Scientist: The target is a glutaredoxin-like protein from Kickxellomycotina.

Target sequence: MSQKKLLLTIFTHAECQLCRNAKAKLAIVQEKVPFDIQEVDIKSPENKKWFDEYRYDVPVVHANEKFLLWHQVDIESTIKKLQDILKS

Starting minibinder: KKRKRRRWLRFAKRALREALAGVPDDYRQIADAVEAIANDPKLSDDEVKAHMVRILSRFAPGAGVVLAAMN

Every structure and effect on binding here is computed rather than measured.

Should the binder mutation p.Ile55Phe be considered a downgrade from the starting design?

Colleague: Yes, a predicted downgrade. Ile55, in the binder's third helix, rests against target Trp70. Phenylalanine gives no reliable bound structure, so I can only infer that its rigid ring fits less well. The start remains our working design.

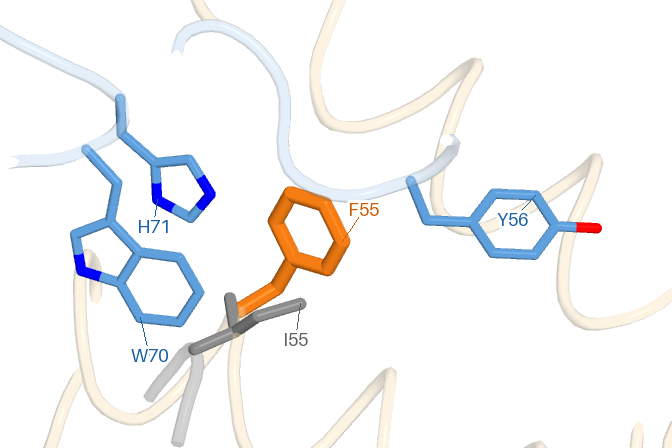
Binder p.Ile55Phe near target Tyr56, Trp70 and His71, with the old side chain gray, the new one orange and target residues blue. Throughout, dashed lines are the polar contacts of just the one model drawn; only those that persist from model to model count as bonds in the text.

Scientist: Would p.Leu20Lys + p.Ile30Val bind any differently?

Colleague: Essentially no differently, as modelled, so neither is kept. In helix 1, Lys20 loses leucine's glancing contact with target Gln72, and in helix 2 the smaller Val30 only grazes target Leu18. Binder Ile55 also leaves target Trp70, but binder Asp26 gains a hydrogen bond to target Asn21, which may compensate.

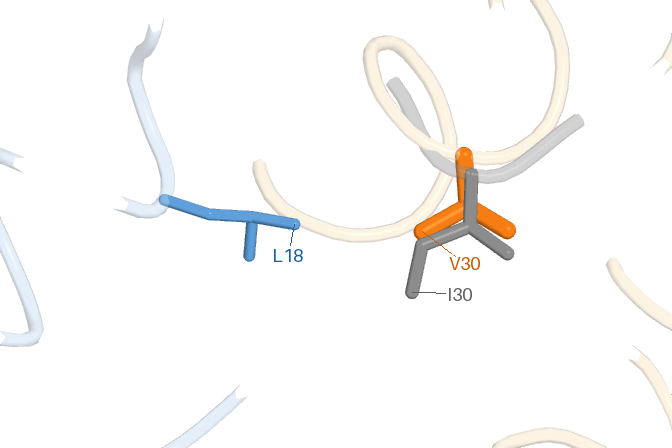
Binder p.Ile30Val beside target Leu18.

Scientist: Predict the direction in which p.Arg58Pro shifts affinity.

Colleague: Downward; predicted affinity drops sharply. Arg58, in binder helix 3, lies against target Trp70 and hydrogen-bonds to the backbone of target Trp70 and Gln72. The proline design cannot be placed with confidence. Proline lacks a backbone amide hydrogen and probably distorts this helix.

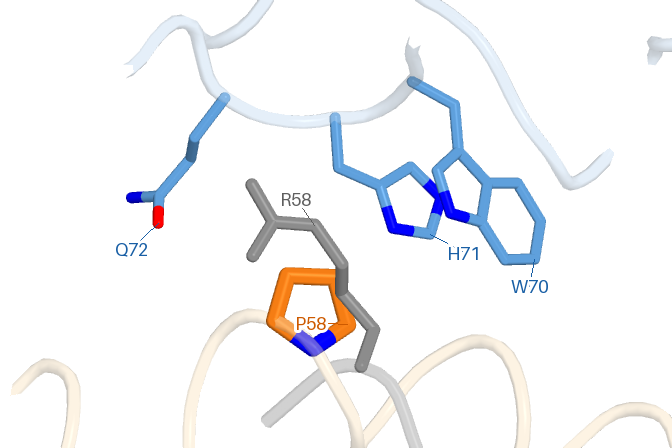
Binder p.Arg58Pro with target Trp70, His71 and Gln72.

Scientist: Is p.Asp26Glu something I'd regret ordering?

Colleague: Probably; predicted binding gets worse. Asp26, in binder helix 2, touches target Leu18 and hydrogen-bonds to target Gln72. Glutamate's placement is uncertain, but it keeps the charge, which suggests its extra length is the problem.

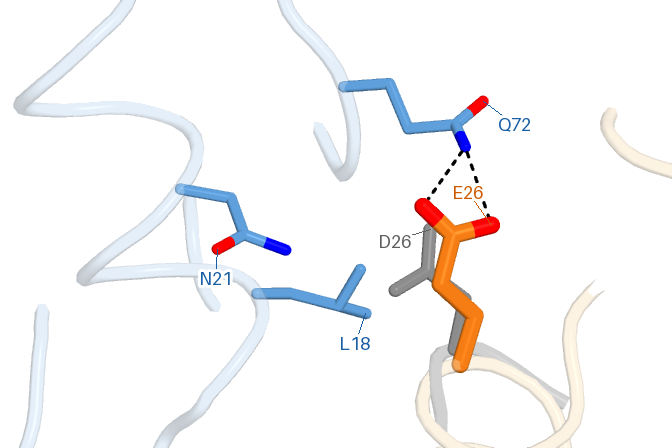
Binder p.Asp26Glu with target Leu18, Asn21 and Gln72.

Scientist: What's p.Gln29Leu + p.Phe59His likely to do to binding?

Colleague: Diminish it greatly, by the prediction, with no dependable bound arrangement. Binder Gln29, in helix 2, nestles against target Cys16 and Leu18 and hydrogen-bonds to the target backbone at Gln17 and Leu18, as leucine's side chain cannot. Binder Phe59, in helix 3, covers target His71 and Gln72, and histidine is smaller and more polar. Either mutation could be responsible.

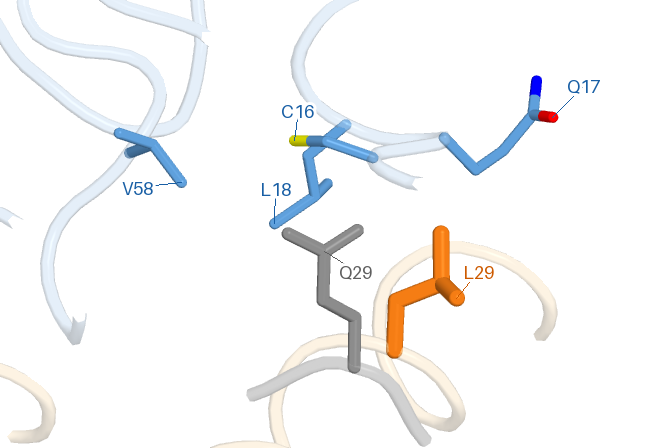
Binder p.Gln29Leu with target Cys16, Gln17, Leu18 and Val58.

Scientist: Should I count p.Gln29Lys as a downgrade?

Colleague: Yes, a large predicted downgrade, and the model cannot settle on a complex. Glutamine's neutral amide both donates and accepts hydrogen bonds. Lysine is longer, charged and only a donor, so it probably cannot reproduce the bonds to the target backbone.

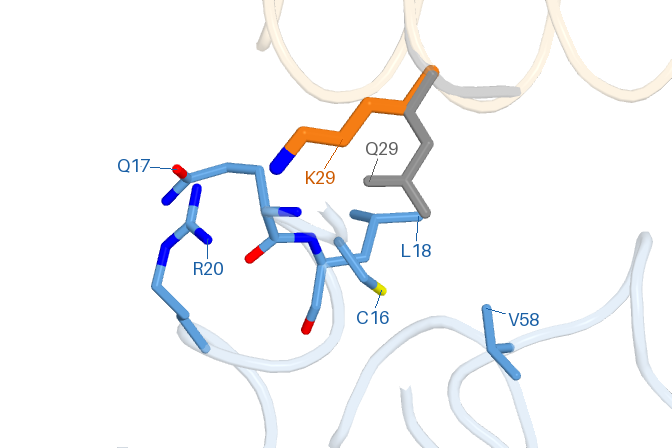
Binder p.Gln29Lys, overlaid on the earlier design's pose, with target Cys16, Gln17, Leu18, Arg20 and Val58.

Scientist: Would p.Asp40Leu make it bind any differently?

Colleague: Yes, it is expected to bind far more weakly. Asp40, in the binder loop after helix 2, hydrogen-bonds to target Tyr56. Leucine's position is unresolved, but its hydrocarbon side chain cannot make that bond, a plausible reason for the loss.

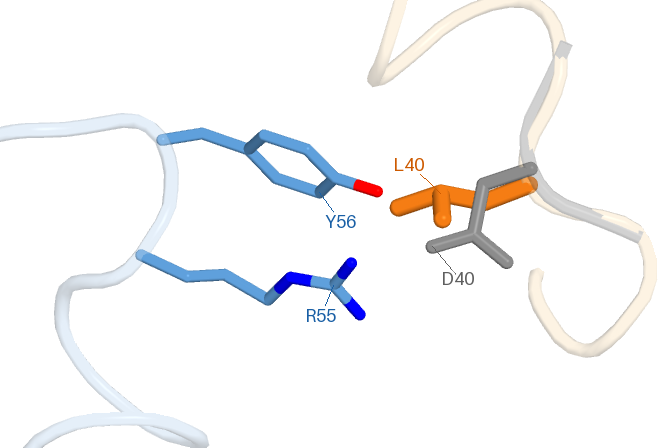
Binder p.Asp40Leu, overlaid on the earlier design's pose, with target Arg55 and Tyr56.

Scientist: Which way does p.Ala33Phe shift affinity?

Colleague: Steeply downward, in the prediction. Ala33, in binder helix 2, just brushes target Tyr56, and no trustworthy complex emerges with phenylalanine. This particular ring may sit awkwardly, but the contacts don't explain the drop.

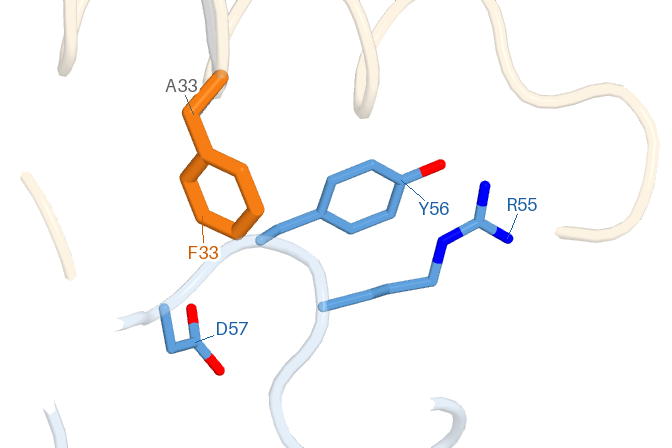
Binder p.Ala33Phe, overlaid on the earlier design's pose, with target Arg55, Tyr56 and Asp57.

Scientist: Would I regret ordering p.Ala36Gly?

Colleague: No, it improves predicted binding and joins the working design. Ala36, in binder helix 2, leans on target Tyr56, whereas Gly36 hydrogen-bonds to it through the binder backbone. Binder Ala33 now meets that tyrosine more fully too. Removing the methyl seems to let the ring approach, outweighing glycine's usual cost to a helix.

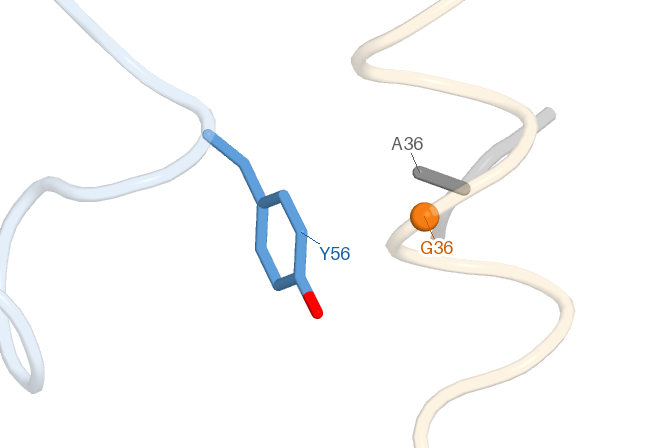
Binder p.Ala36Gly beside target Tyr56.

Scientist: What's p.Arg58Ser likely to do?

Colleague: Enhance predicted binding greatly, so it is kept alongside Gly36. In the working design, Arg58 only hydrogen-bonds to the backbone of target Gln72. Ser58 touches and hydrogen-bonds to target His71, while its own backbone bonds to Gln72. A short hydroxyl side chain apparently suits this target loop, even though binder Ala33 loses its packing against target Tyr56.

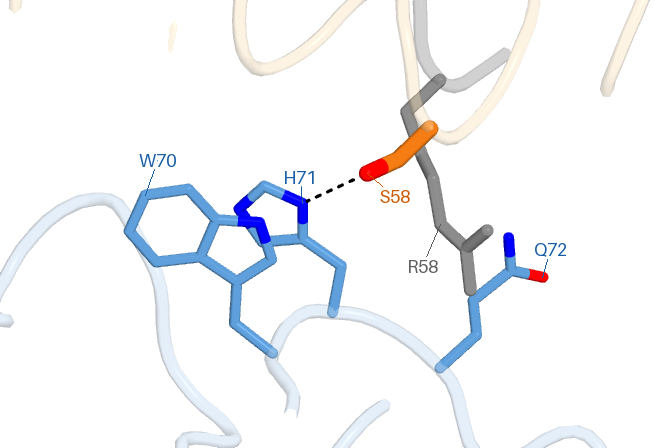
Binder p.Arg58Ser with target Trp70, His71 and Gln72.

Scientist: Is p.Val23Lys + p.Gly62Arg a downgrade from that design?

Colleague: No, essentially a lateral move in the prediction, and neither is retained. Binder position 23 lies in a loop and position 62 in helix 4. Neither makes lasting contact with the target before or after, so the added charges presumably find no partner.

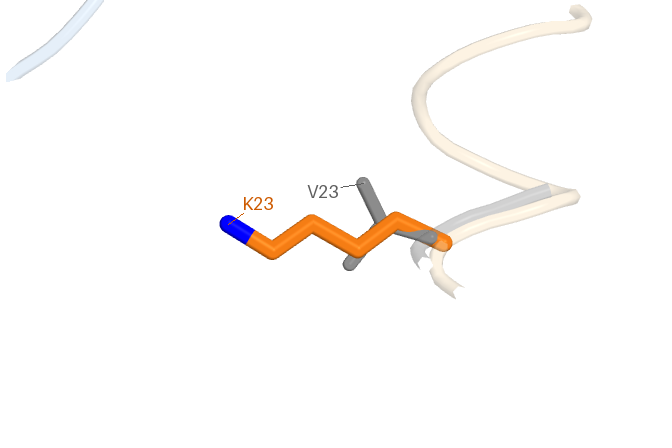
Binder p.Val23Lys, with no target residue close enough to draw.

Scientist: Would p.Arg28Asp + p.Ala33Ser change how it binds?

Colleague: Hardly, as computed, so the working design stands. Both sit in binder helix 2. Position 28 has no persistent target contact with either charge, and Ser33 skims target Tyr56 much as alanine does.

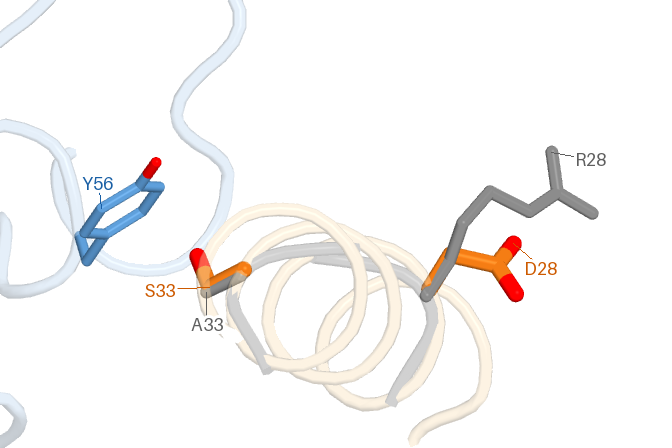
Binder p.Arg28Asp + p.Ala33Ser with target Tyr56.

Scientist: Predict where p.His51Arg takes affinity.

Colleague: Downward; modelled affinity falls a long way. His51, in binder helix 3, sits against target Tyr56 and Asp57 and hydrogen-bonds to the aspartate. Arginine offers a complementary charge, yet yields no convincing complex. It may be too long for the space the compact ring occupies.

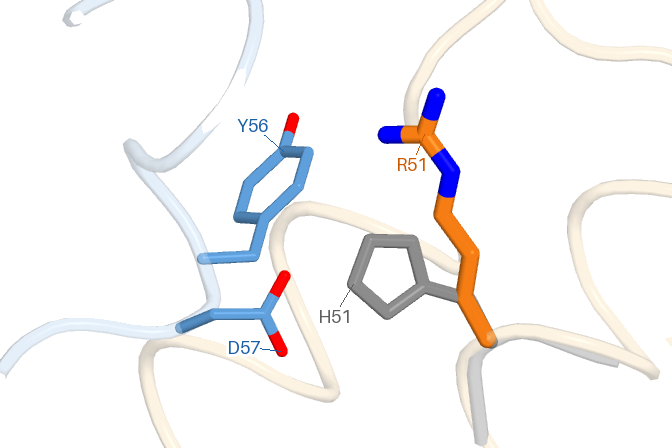
Binder p.His51Arg, overlaid on the earlier design's pose, with target Tyr56 and Asp57.

Scientist: Is p.Asp40Ile + p.Arg54Ile an order I'd regret?

Colleague: Probably; predicted binding gets much worse. Binder Asp40 hydrogen-bonds to target Tyr56, while binder Arg54, in helix 3, forms a salt bridge with target Asp57 and lies along target Trp70. The new arrangement is uncertain, but isoleucine's side chain can supply neither polar interaction. This design doesn't separate the two costs.

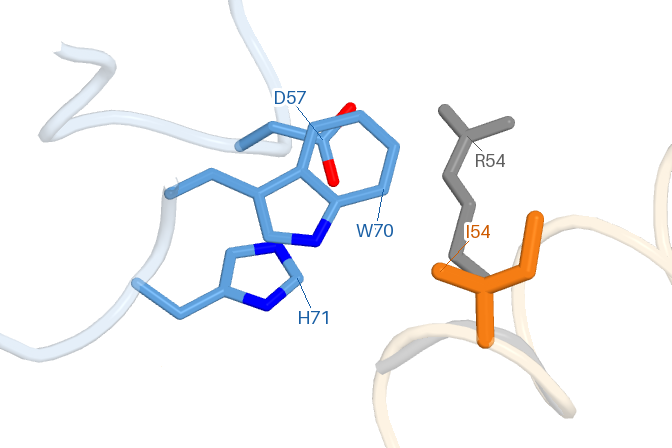
Binder p.Arg54Ile, overlaid on the earlier design's pose, with target Asp57, Trp70 and His71.

Scientist: What's p.Asp25Phe + p.Gln29Tyr likely to do to binding?

Colleague: It is expected to diminish it severely. Position 25, in binder helix 2, contacts target Gln17 either way. Binder Tyr29 still touches target Cys16 and Leu18, but trades glutamine's hydrogen bonds to the target backbone, here at Gln17, Leu18 and Val58, for one to target His13. Binder Asp40 gains a salt bridge with target Arg55, without rescuing the design. I suspect the lost backbone bonds, though Phe25 may contribute.

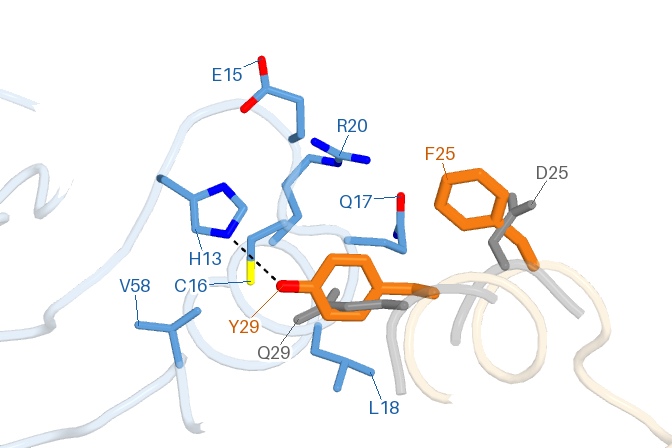
Binder p.Asp25Phe + p.Gln29Tyr with target residues including His13, Cys16, Gln17, Leu18 and Val58.

Scientist: With Gly36 and Ser58 in the binder, should p.Asp26Glu be considered a downgrade?

Colleague: Yes, a predicted downgrade here too. Both aspartate and glutamate touch target Leu18 and hydrogen-bond to target Asn21, so the local contacts don't explain it. Binder His51 loses its packing against target Asp57, which could mean the longer side chain nudges the binder out of position.

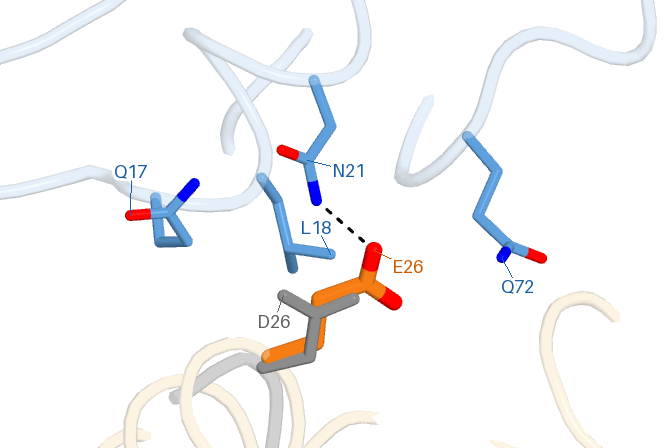
Binder p.Asp26Glu with target Gln17, Leu18, Asn21 and Gln72.

Scientist: Would p.Arg54Trp bind any differently from the working design?

Colleague: Yes, far more weakly, as modelled. Tryptophan keeps arginine's contact with target Trp70 but forfeits the salt bridge to target Asp57. Binder Ser58 also loses its backbone bond to target Gln72, while binder Ala33 gains packing against target Tyr56. Packing appears to be a poor substitute for the charge pair.

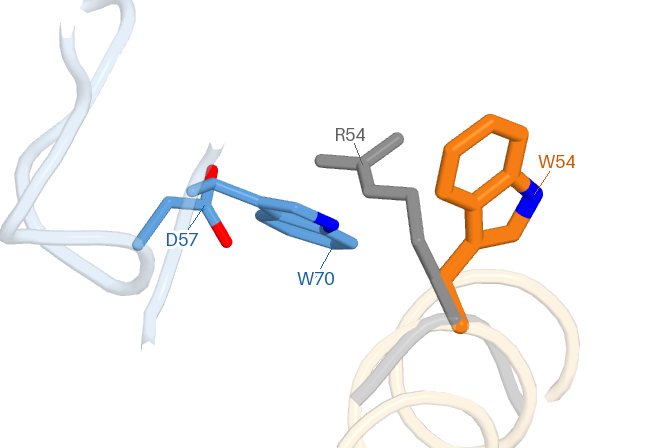
Binder p.Arg54Trp with target Asp57 and Trp70.

Scientist: In which direction does p.Ala33Trp move affinity?

Colleague: Neither; predicted affinity is about unchanged, and it isn't kept. Where alanine scarcely reaches target Tyr56, tryptophan spreads across target Leu18, Tyr56, Asp57, Val58 and His71 and hydrogen-bonds to the backbone of target Arg55. However, binder Gly36 and Asp40 lose their bonds to Tyr56, and binder Gln29 its bond to the Val58 backbone. Bulk can fit here, but the gains and losses seem to cancel.

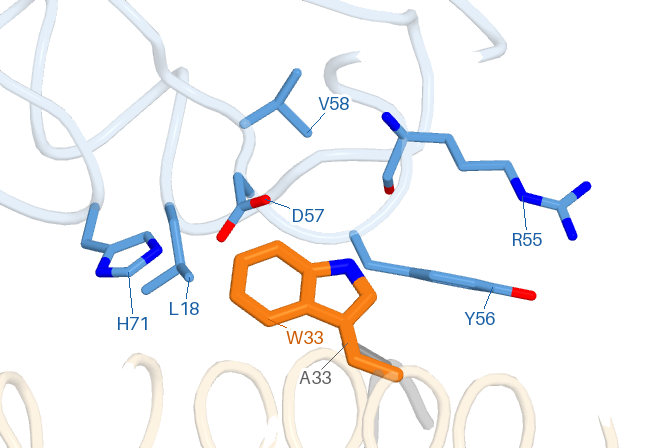
Binder p.Ala33Trp with target Leu18, Arg55, Tyr56, Asp57, Val58 and His71.

Scientist: Would I regret ordering p.Ile30Leu + p.Ala33Thr?

Colleague: No, predicted binding improves, and both are kept. Binder Leu30 preserves the contact with target Leu18, and Thr33 settles against target Tyr56, which alanine only brushes. Binder Gln29 loses its bond to the target Val58 backbone, and binder His51 loses its packing with target Tyr56 and its bond to target Asp57. A snugger helix 2 may outweigh those losses, but neither mutation can be credited alone.

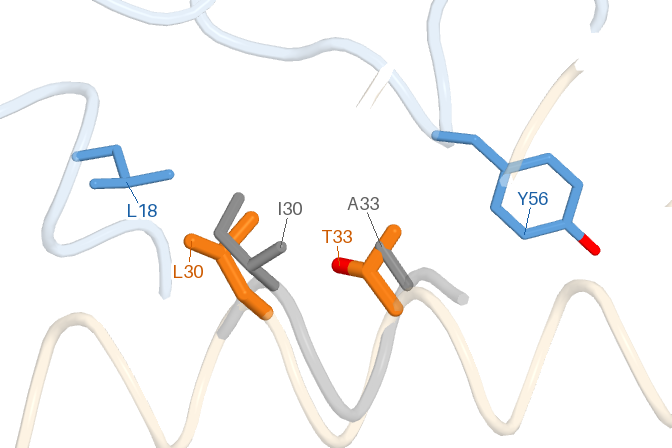
Binder p.Ile30Leu + p.Ala33Thr with target Leu18 and Tyr56.

Scientist: Which design comes out best overall?

Colleague: The one carrying p.Ile30Leu + p.Ala33Thr + p.Ala36Gly + p.Arg58Ser. It is predicted to bind far better than the start, with a confidently modelled interface.

Its sequence: KKRKRRRWLRFAKRALREALAGVPDDYRQLADTVEGIANDPKLSDDEVKAHMVRILSSFAPGAGVVLAAMN

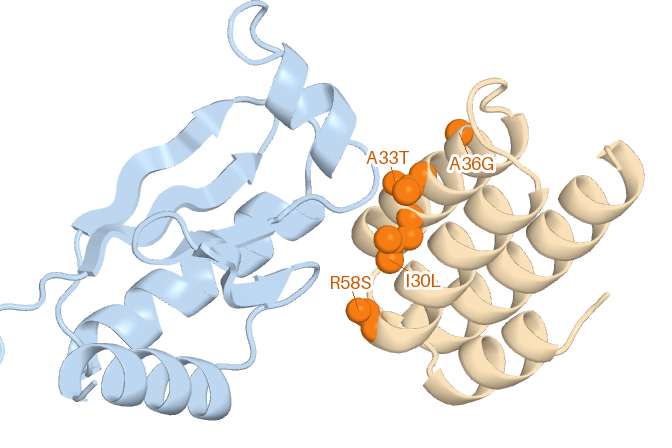
The whole final complex, with the target pale blue, the binder pale orange and side chains that differ from the start as orange spheres.

Scientist: So what does this target want from a binder?

Colleague: The predictions favor two helices that combine close packing with well-placed polar groups. Around target Cys16, Gln17 and Leu18, they favor binder Gln29, whose amide bonds to the target backbone, and the short Asp26, which reaches target Asn21. Binder Leu30 and Phe59 give target Leu18 hydrophobic cover.

At target Tyr56, they favor binder Gly36 for close backbone approach, Thr33 and Ile37 for packing, and Asp40 for a hydrogen bond. From helix 3, they favor a positive Arg54 pairing with target Asp57 beside Trp70, and a small, polar Ser58 at target His71 and Gln72, with binder Ile55 and Phe59 packed alongside.

They argue against proline at binder position 58, longer or bulkier replacements at 26, 51 and 55, phenylalanine at 33, and giving up the polar interactions of 29, 40 and 54. Changing charges away from the interface brings no predicted benefit, and neither does extra packing at position 33 when it displaces the hydrogen bonds to target Tyr56.